Reading the interface of a minibinder for TusB

A phenylalanine on one helix of TusB, a protein from Enterobacterales, anchors the site discussed here. A tyrosine and a valine lie along the same helix, aliphatic side chains sit next door, and polar residues line the rim. The binder is a helical protein of 82 residues. Every structure and outcome below reflects a computer prediction of the interface, and none comes from the lab.

Target sequence: MLHLLIHSPFKCDFNALLRMLAGGDDVLLLQDGVLAALVESHSLNCLLEKDISLHVLREDVVARGLSAQISPKAGMVSYTDFVALTVKHPKQMTW

Starting binder: GNILLDKAVKIAKKAEKEGFRIYKKEFRELLKELKEKIKDSKEKELKVLVENYGNDNEDNQIIMAEFLKQPIFVKYFEKVLN

Predicted structure:
Amino acid sequence: MLHLLIHSPFKCDFNALLRMLAGGDDVLLLQDGVLAALVESHSLNCLLEKDISLHVLREDVVARGLSAQISPKAGMVSYTDFVALTVKHPKQMTW
Amino acid sequence: GNILLDKAVKIAKKAEKEGFRIYKKEFRELLKELKEKIKDSKEKELKVLVENYGNDNEDNQIIMAEFLKQPIFVKYFEKVLN
């Protein structure tokens, strides 16, 4: 399943997202959701403990001036990569 | 260009500046029309994008609005709609 986090992890039910994650899922952080990939953050540590692939949308990181604060453990992706993730997964959930 | 697509792009840009809630209903109707116009297209990626993000879910519509601000995807839509 593809999980899309578009709201800040501080302003949504982030624990519900964590409970829904299964092995092999992709998580894409976009909009204010990119805050979940800040280096050494609690949100990032929680995501990295799951058996998932973590991605962050480059355009949203740049728009917020966060390029230096995003963990290299989150894969930086383009809108073209976003399309590939969407096609890869028959089911998607947006948070 | 395409009149329907141009309206959708304008709404997406206005929603960024003024708030998505103000334009939610108008954008939803434009997305329904876009979905109908591409339903028989061979372009699988475009159909998947509109099916997944052009629905009645507000968060998905925000995602679709962001795609419509990307010149590469606007050009892709134009090619399919023309």

Initially, binder helix 3 offers Tyr53 to the target's Leu4, Phe82, Thr86 and Gln92. From helix 4, Ile63 meets target Ile6, Leu30 and Phe82, while Phe67 covers target Tyr79, Phe82 and Val83. Each candidate is built on and compared with the best design so far, which I call the template. Mutations are always in the binder.

The first candidate is Gln70Trp. Put simply, it is predicted to make this binder stick much less tightly. Gln70, in the loop after helix 4, rests against the target's Tyr79. Tryptophan might look like a good partner for that ring, but the variant has no reliable modelled placement. Perhaps the indole is too bulky for this edge.

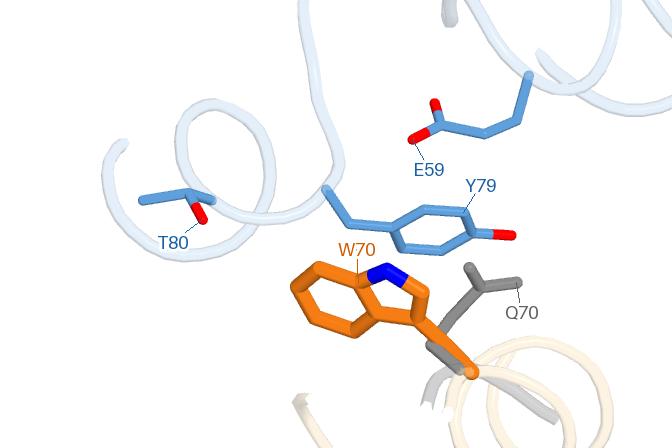
Gln70Trp overlaid on the earlier pose near target Glu59, Tyr79 and Thr80, with the old side chain gray, the new one orange and target residues blue. Throughout, dashed lines are the polar contacts of just the one model drawn; the description keeps to bonds found in a majority of the models.

In the Tyr53Phe + Asp59Asn + Gln70Phe variant, the binder's predicted hold on the target is far weaker. In the template, Tyr53 hydrogen bonds to target Thr86 and Gln92, and Asp59 on helix 4 to target His7. The candidate removes a hydroxyl and a charge while putting another ring at position 70. No trustworthy complex emerges, so the blame cannot be divided.

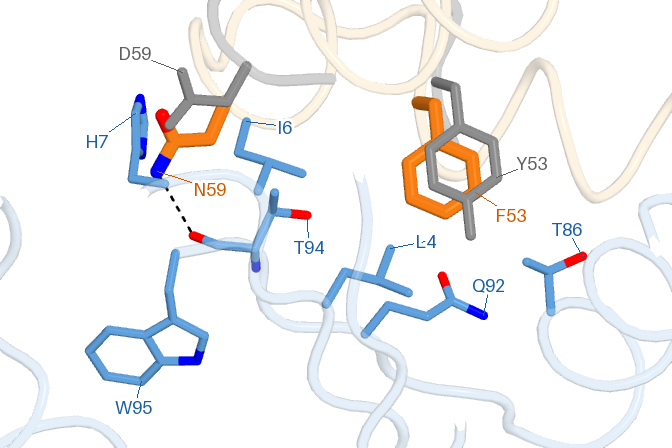
Tyr53Phe and Asp59Asn with target Leu4, Ile6, His7, Thr86, Gln92 and Thr94.

The short version for Leu49Ala + Asn52Arg + Phe73Glu: likely much worse binding. Leu49 on helix 3 and Phe73 on helix 5 both touch the target's Val83, and Asn52 lies against its Gln92. Shrinking one hydrophobic neighbor of that valine and charging another could be costly, but the new arrangement is too uncertain to inspect.

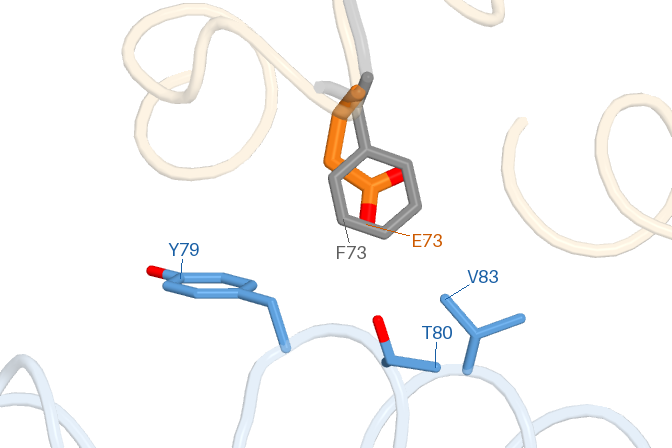
Phe73Glu overlaid on the earlier pose beside target Tyr79, Thr80 and Val83.

Following Leu49Arg + Tyr53Phe + Phe67Tyr, this binder is expected to bind far more weakly. Leu49 and Phe67 cover nonpolar surface around target Val83, where a charge or hydroxyl would give up water with little in return. That is only an inference, since Tyr53 changes too and the binder finds no convincing position.

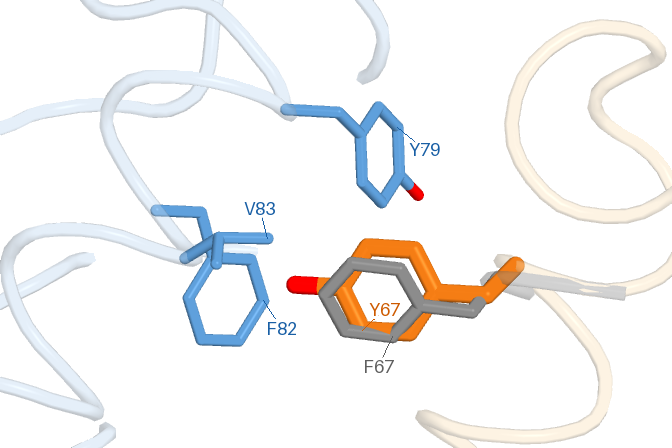
Phe67Tyr overlaid on the earlier pose among target Tyr79, Phe82 and Val83.

As far as predicted binding goes, Glu66Gly is strongly beneficial. Glu66, on helix 4, touches the target's Gln31 but brings its negative charge close to the target's Asp60. Glycine removes that pairing and only grazes target Tyr79, while the binder's Ile62 now reaches Gln31. Glycine usually costs helix stability, so charge relief and extra room presumably outweigh that penalty. This candidate becomes the template.

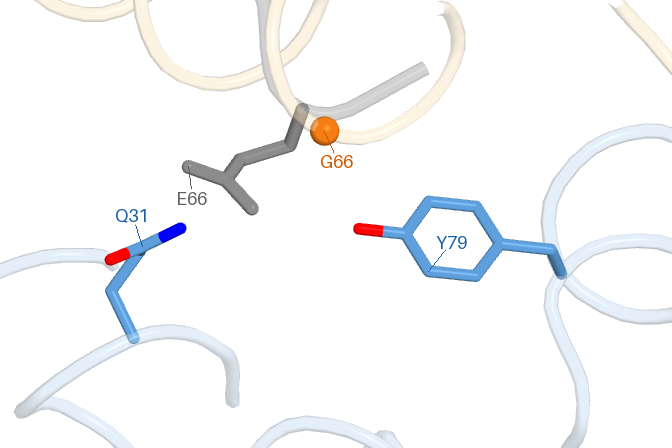
Glu66Gly beside target Gln31 and Tyr79.

Put simply, Glu45Gln + Leu49Ala + Ile63Val makes the modelled binder stick much less tightly. On helix 3, Gln45 keeps the contact Glu45 has with target Val83, but Ala49 no longer reaches it. Val63 still meets target Leu30 and Phe82, trading Ile6 for Leu4, and binder Phe73 loses target Tyr79. Thinner hydrophobic packing is a plausible cause, though no single mutation is isolated.

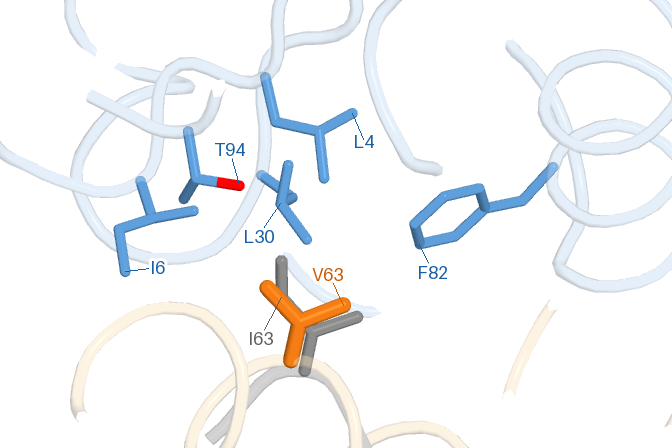
Ile63Val among target Leu4, Ile6, Leu30, Phe82 and Thr94.

In the Ile3Glu + Glu58Asp + Gly66Glu variant, the computed hold on the target is far weaker. Positions 3 and 58, on helices 1 and 4, make no lasting target contact before or after. The restored Glu66 only brushes target Gln31 and Tyr79, while Ile62 loses Gln31 and Tyr53 loses its hydrogen bond to target Gln92. That fits the earlier result at 66, although the other mutations may contribute.

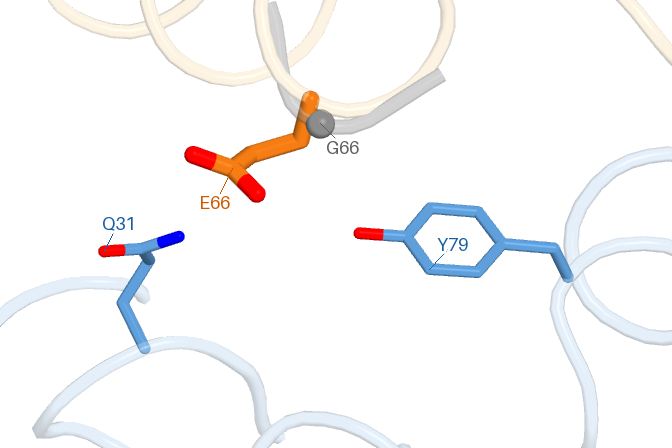
Gly66Glu near target Gln31 and Tyr79.

The short version for Tyr53Phe alone: likely little or no change in binding. The ring still sits against target Leu4, Phe82, Thr86 and Gln92, but without the hydroxyl the hydrogen bonds to Thr86 and Gln92 disappear. On this template, the ring's packing seems sufficient. The template keeps its tyrosine.

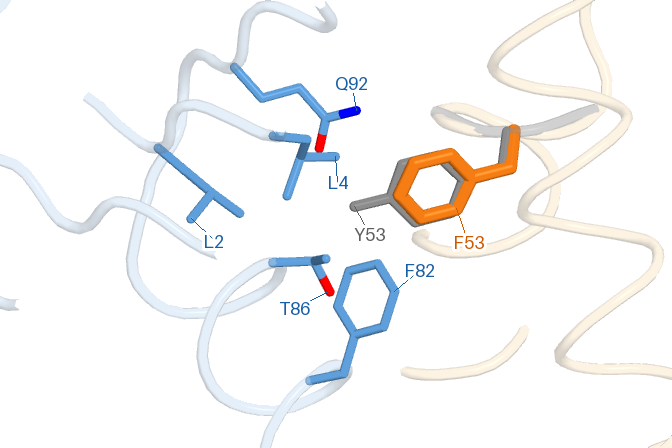
Tyr53Phe with target Leu2, Leu4, Phe82, Thr86 and Gln92.

Following Gly66Leu, the binder is predicted to bind much more weakly. Leucine makes real contact with target Gln31 and Tyr79, where glycine hardly touches anything, and binder Glu45 picks up target Val87. Yet Ile62 again loses Gln31. Since an uncharged side chain also fares poorly here, repulsion cannot be the whole story. My inference is that bulk at 66 keeps helix 4 from settling against the target.

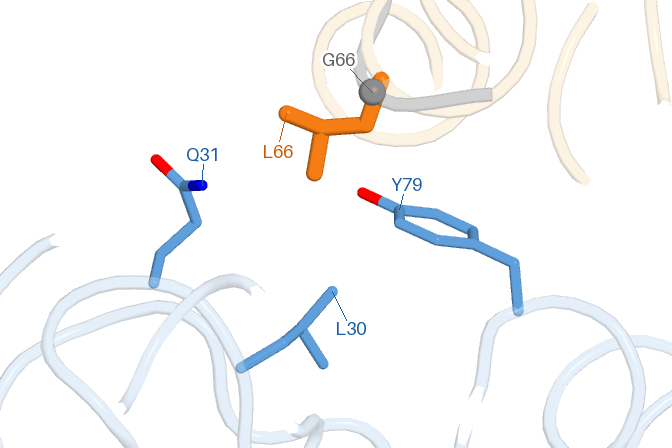
Gly66Leu near target Leu30, Gln31 and Tyr79.

As far as predicted binding goes, Asn52His is about neutral. Asn52 on helix 3 hydrogen bonds to target Gln92, whereas histidine lies against Gln92 and Thr86 without that bond. Binder Glu45 gains target Val87 and Leu49 gains Thr86, while Phe73 lets go of Tyr79 and Val83. The gains and losses may simply cancel, and Asn52 stays.

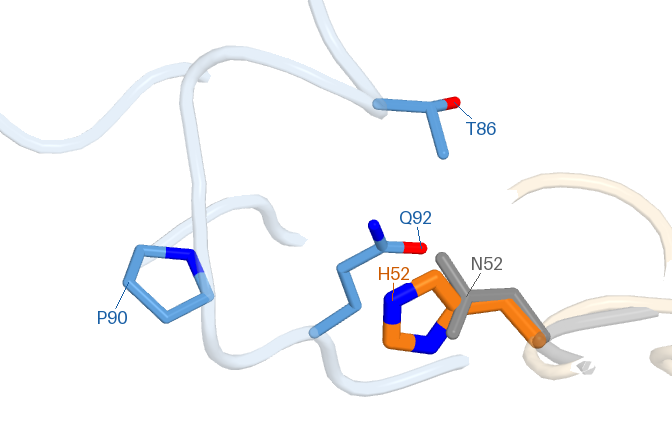
Asn52His beside target Thr86, Pro90 and Gln92.

Put simply, Glu45Phe is expected to make the binder stick far less tightly. Glu45 touches the target's Val83 from the early part of helix 3, and the phenylalanine version yields no dependable complex. A flexible polar side chain can lend its carbons to a valine while its tip stays in water. A rigid ring cannot, which may matter here.

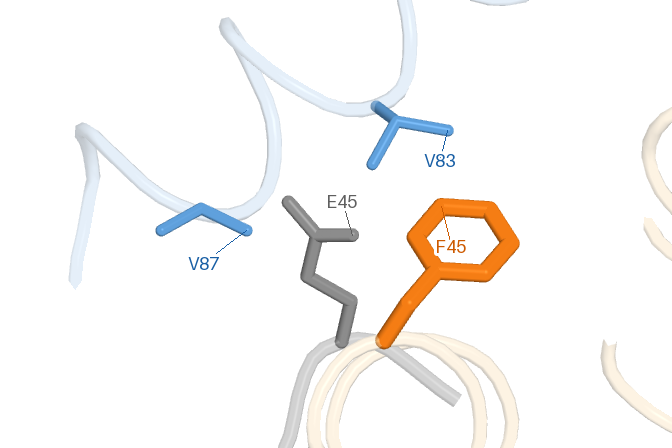
Glu45Phe overlaid on the earlier pose near target Val83 and Val87.

In the Lys42Asp + Glu43Asp + Ile72Glu variant, the predicted hold on the target is stronger. Positions 42 and 43 lie in the loop before helix 3, position 72 is on helix 5, and none steadily touches the target in either design. Elsewhere, Glu45 gains target Val87, Leu49 gains Thr86, and Phe73 leaves Tyr79 and Val83. Asn52His shows the same shift without a benefit, so the contacts do not explain this result. The added negative charge might favor the binder's own fold, since acidic residues suit helix starts. All three mutations enter the template together.

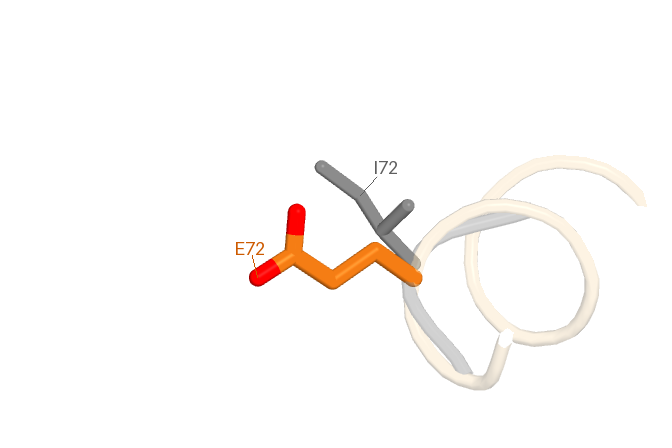
Ile72Glu, with no target residue near enough to be drawn.

The short version for Ala8Leu: likely worse binding. This helix 1 position stays clear of the target with either side chain. Binder Phe73 regains target Tyr79 and Val83, so recovering contacts is no guarantee of progress. The larger leucine may disturb packing within the binder, but the interface gives no clear reason.

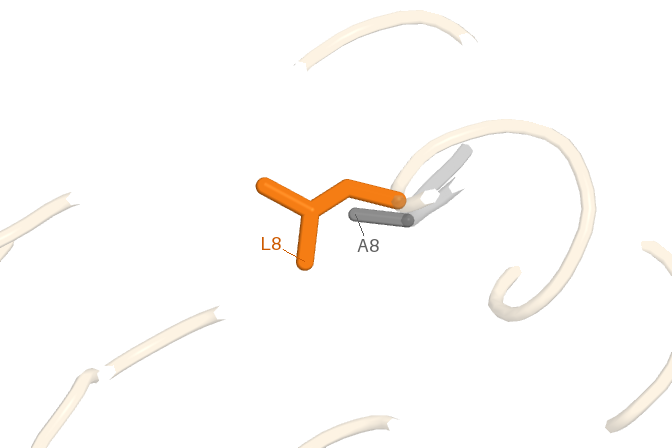
Ala8Leu, with no target residue within drawing range.

Following Ile3Pro + Val48Ile + Tyr53Phe, the binder is modelled to bind far more weakly. Position 3 remains away from the target, though proline could disturb helix 1. On helix 3, Ile48 skims target Thr86 just as valine does. Phe53 keeps target Leu4 and Phe82 and touches Gln92, but loses both the hydrogen bonds and the packing against Thr86. This candidate alone cannot separate those effects.

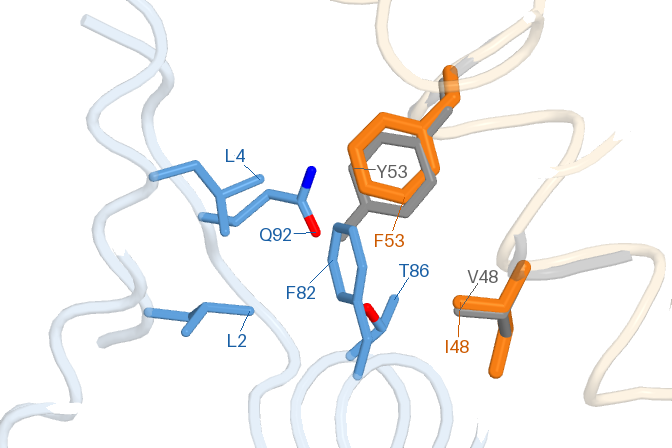
Tyr53Phe and Val48Ile with target Leu2, Leu4, Phe82, Thr86 and Gln92.

As far as predicted binding goes, Gly1Ser is essentially neutral. Neither residue engages the target from the binder's N-terminus, so a small polar addition there probably has little to influence. The template is unchanged.

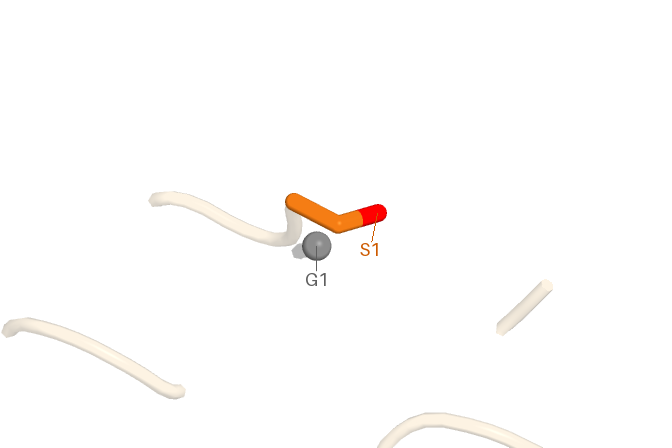
Gly1Ser, with no target residue close enough to show.

Put simply, Tyr53Trp + Ile63Phe + Gln70Leu is predicted to make the binder stick much less tightly. Tyr53 and Ile63 already fit against the target's Leu4 and Phe82, and enlarging both could overfill that space. Gln70 also loses its polar tip beside target Tyr79. With no credible docked structure, these remain guesses.

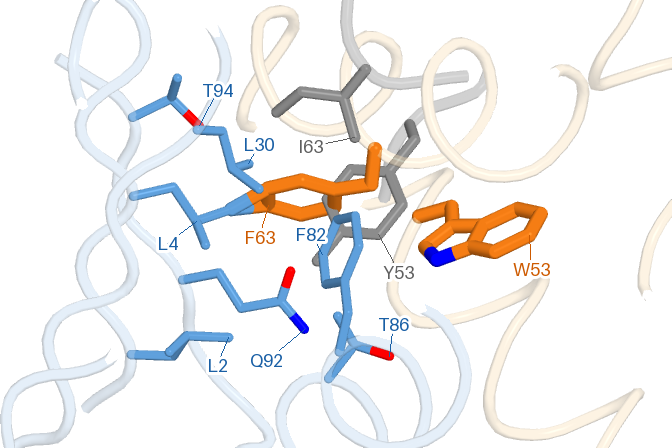
Ile63Phe and Tyr53Trp among target Leu2, Leu4, Leu30, Phe82, Thr86, Gln92 and Thr94.

In the Tyr53Phe variant of the current template, the computed hold on the target is far weaker. Phenylalanine again gives up the hydrogen bonds to target Thr86 and Gln92, but here it also loses the Thr86 packing that it keeps on the earlier template. Perhaps the hydroxyl matters more once helix 3 has shifted its contacts. A mutation that is neutral in one background needs checking in the next.

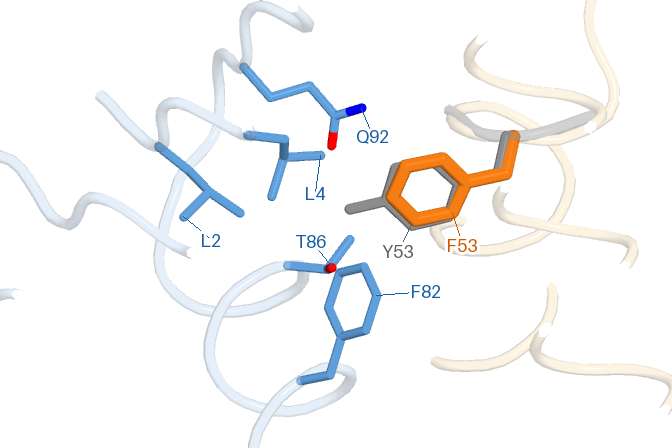
Tyr53Phe surrounded by target Leu2, Leu4, Phe82, Thr86 and Gln92.

The short version for Asn2Ser: likely no real change in binding. One small polar residue replaces another in the binder's N-terminal loop, and neither has a persistent target contact. Asn2 is retained.

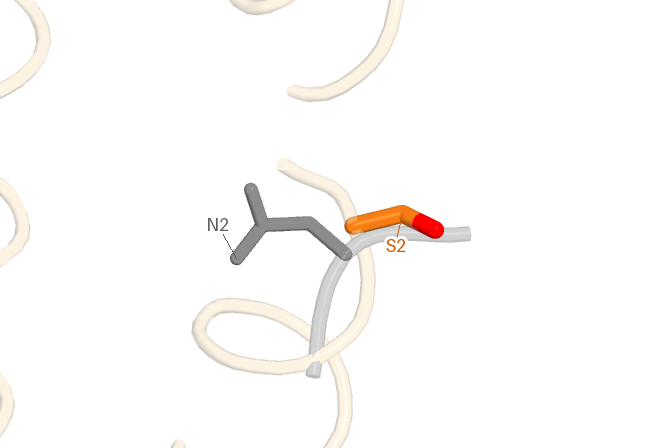
Asn2Ser, with no target residue nearby to draw.

The best design overall carries Lys42Asp + Glu43Asp + Glu66Gly + Ile72Glu. It is predicted to bind far better than the starting binder, and its modelled interface is confident.

Final binder: GNILLDKAVKIAKKAEKEGFRIYKKEFRELLKELKEKIKDSDDKELKVLVENYGNDNEDNQIIMAGFLKQPEFVKYFEKVLN

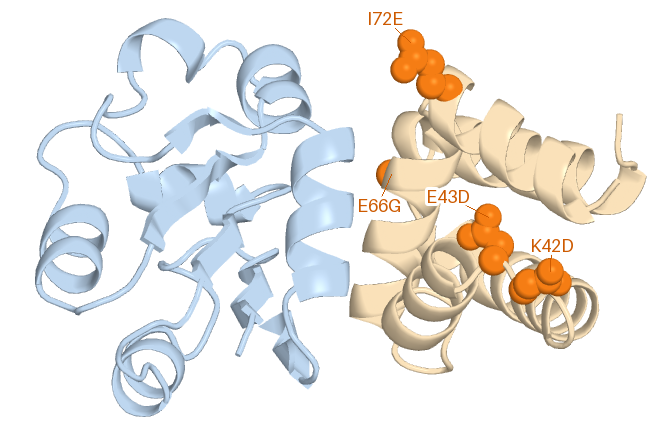
The final complex, with the target pale blue, the binder pale orange and side chains that differ from the start as orange spheres.

So what does TusB want? The predictions favor a hydrophobic center, with binder Ile63 against target Leu4, Ile6, Leu30 and Phe82, Phe67 over Tyr79, Phe82 and Val83, and Leu49 on Val83 and Thr86. These binder positions are only changed in combinations, so their individual worth is uncertain. At 53 the predictions favor tyrosine, whose ring joins that center while its hydroxyl reaches target Thr86 and Gln92.

Around the rim, the favored design keeps polar side chains: Asp59 bonding to target His7, Asn60 to Thr94, Asn52 to Gln92 (histidine is tolerated), Gln70 beside Tyr79 and Glu45 beside Val87. Glycine is the best residue tried at 66, apparently leaving room for Ile62 to meet target Gln31. The acidic set at 42, 43 and 72 is favored as a group. The predictions argue against bulk at 66 or an acid near the target's Asp60, large rings at 45 and 70, and leucine at 8, and they give no support to shrinking, enlarging or adding polarity to the hydrophobic center.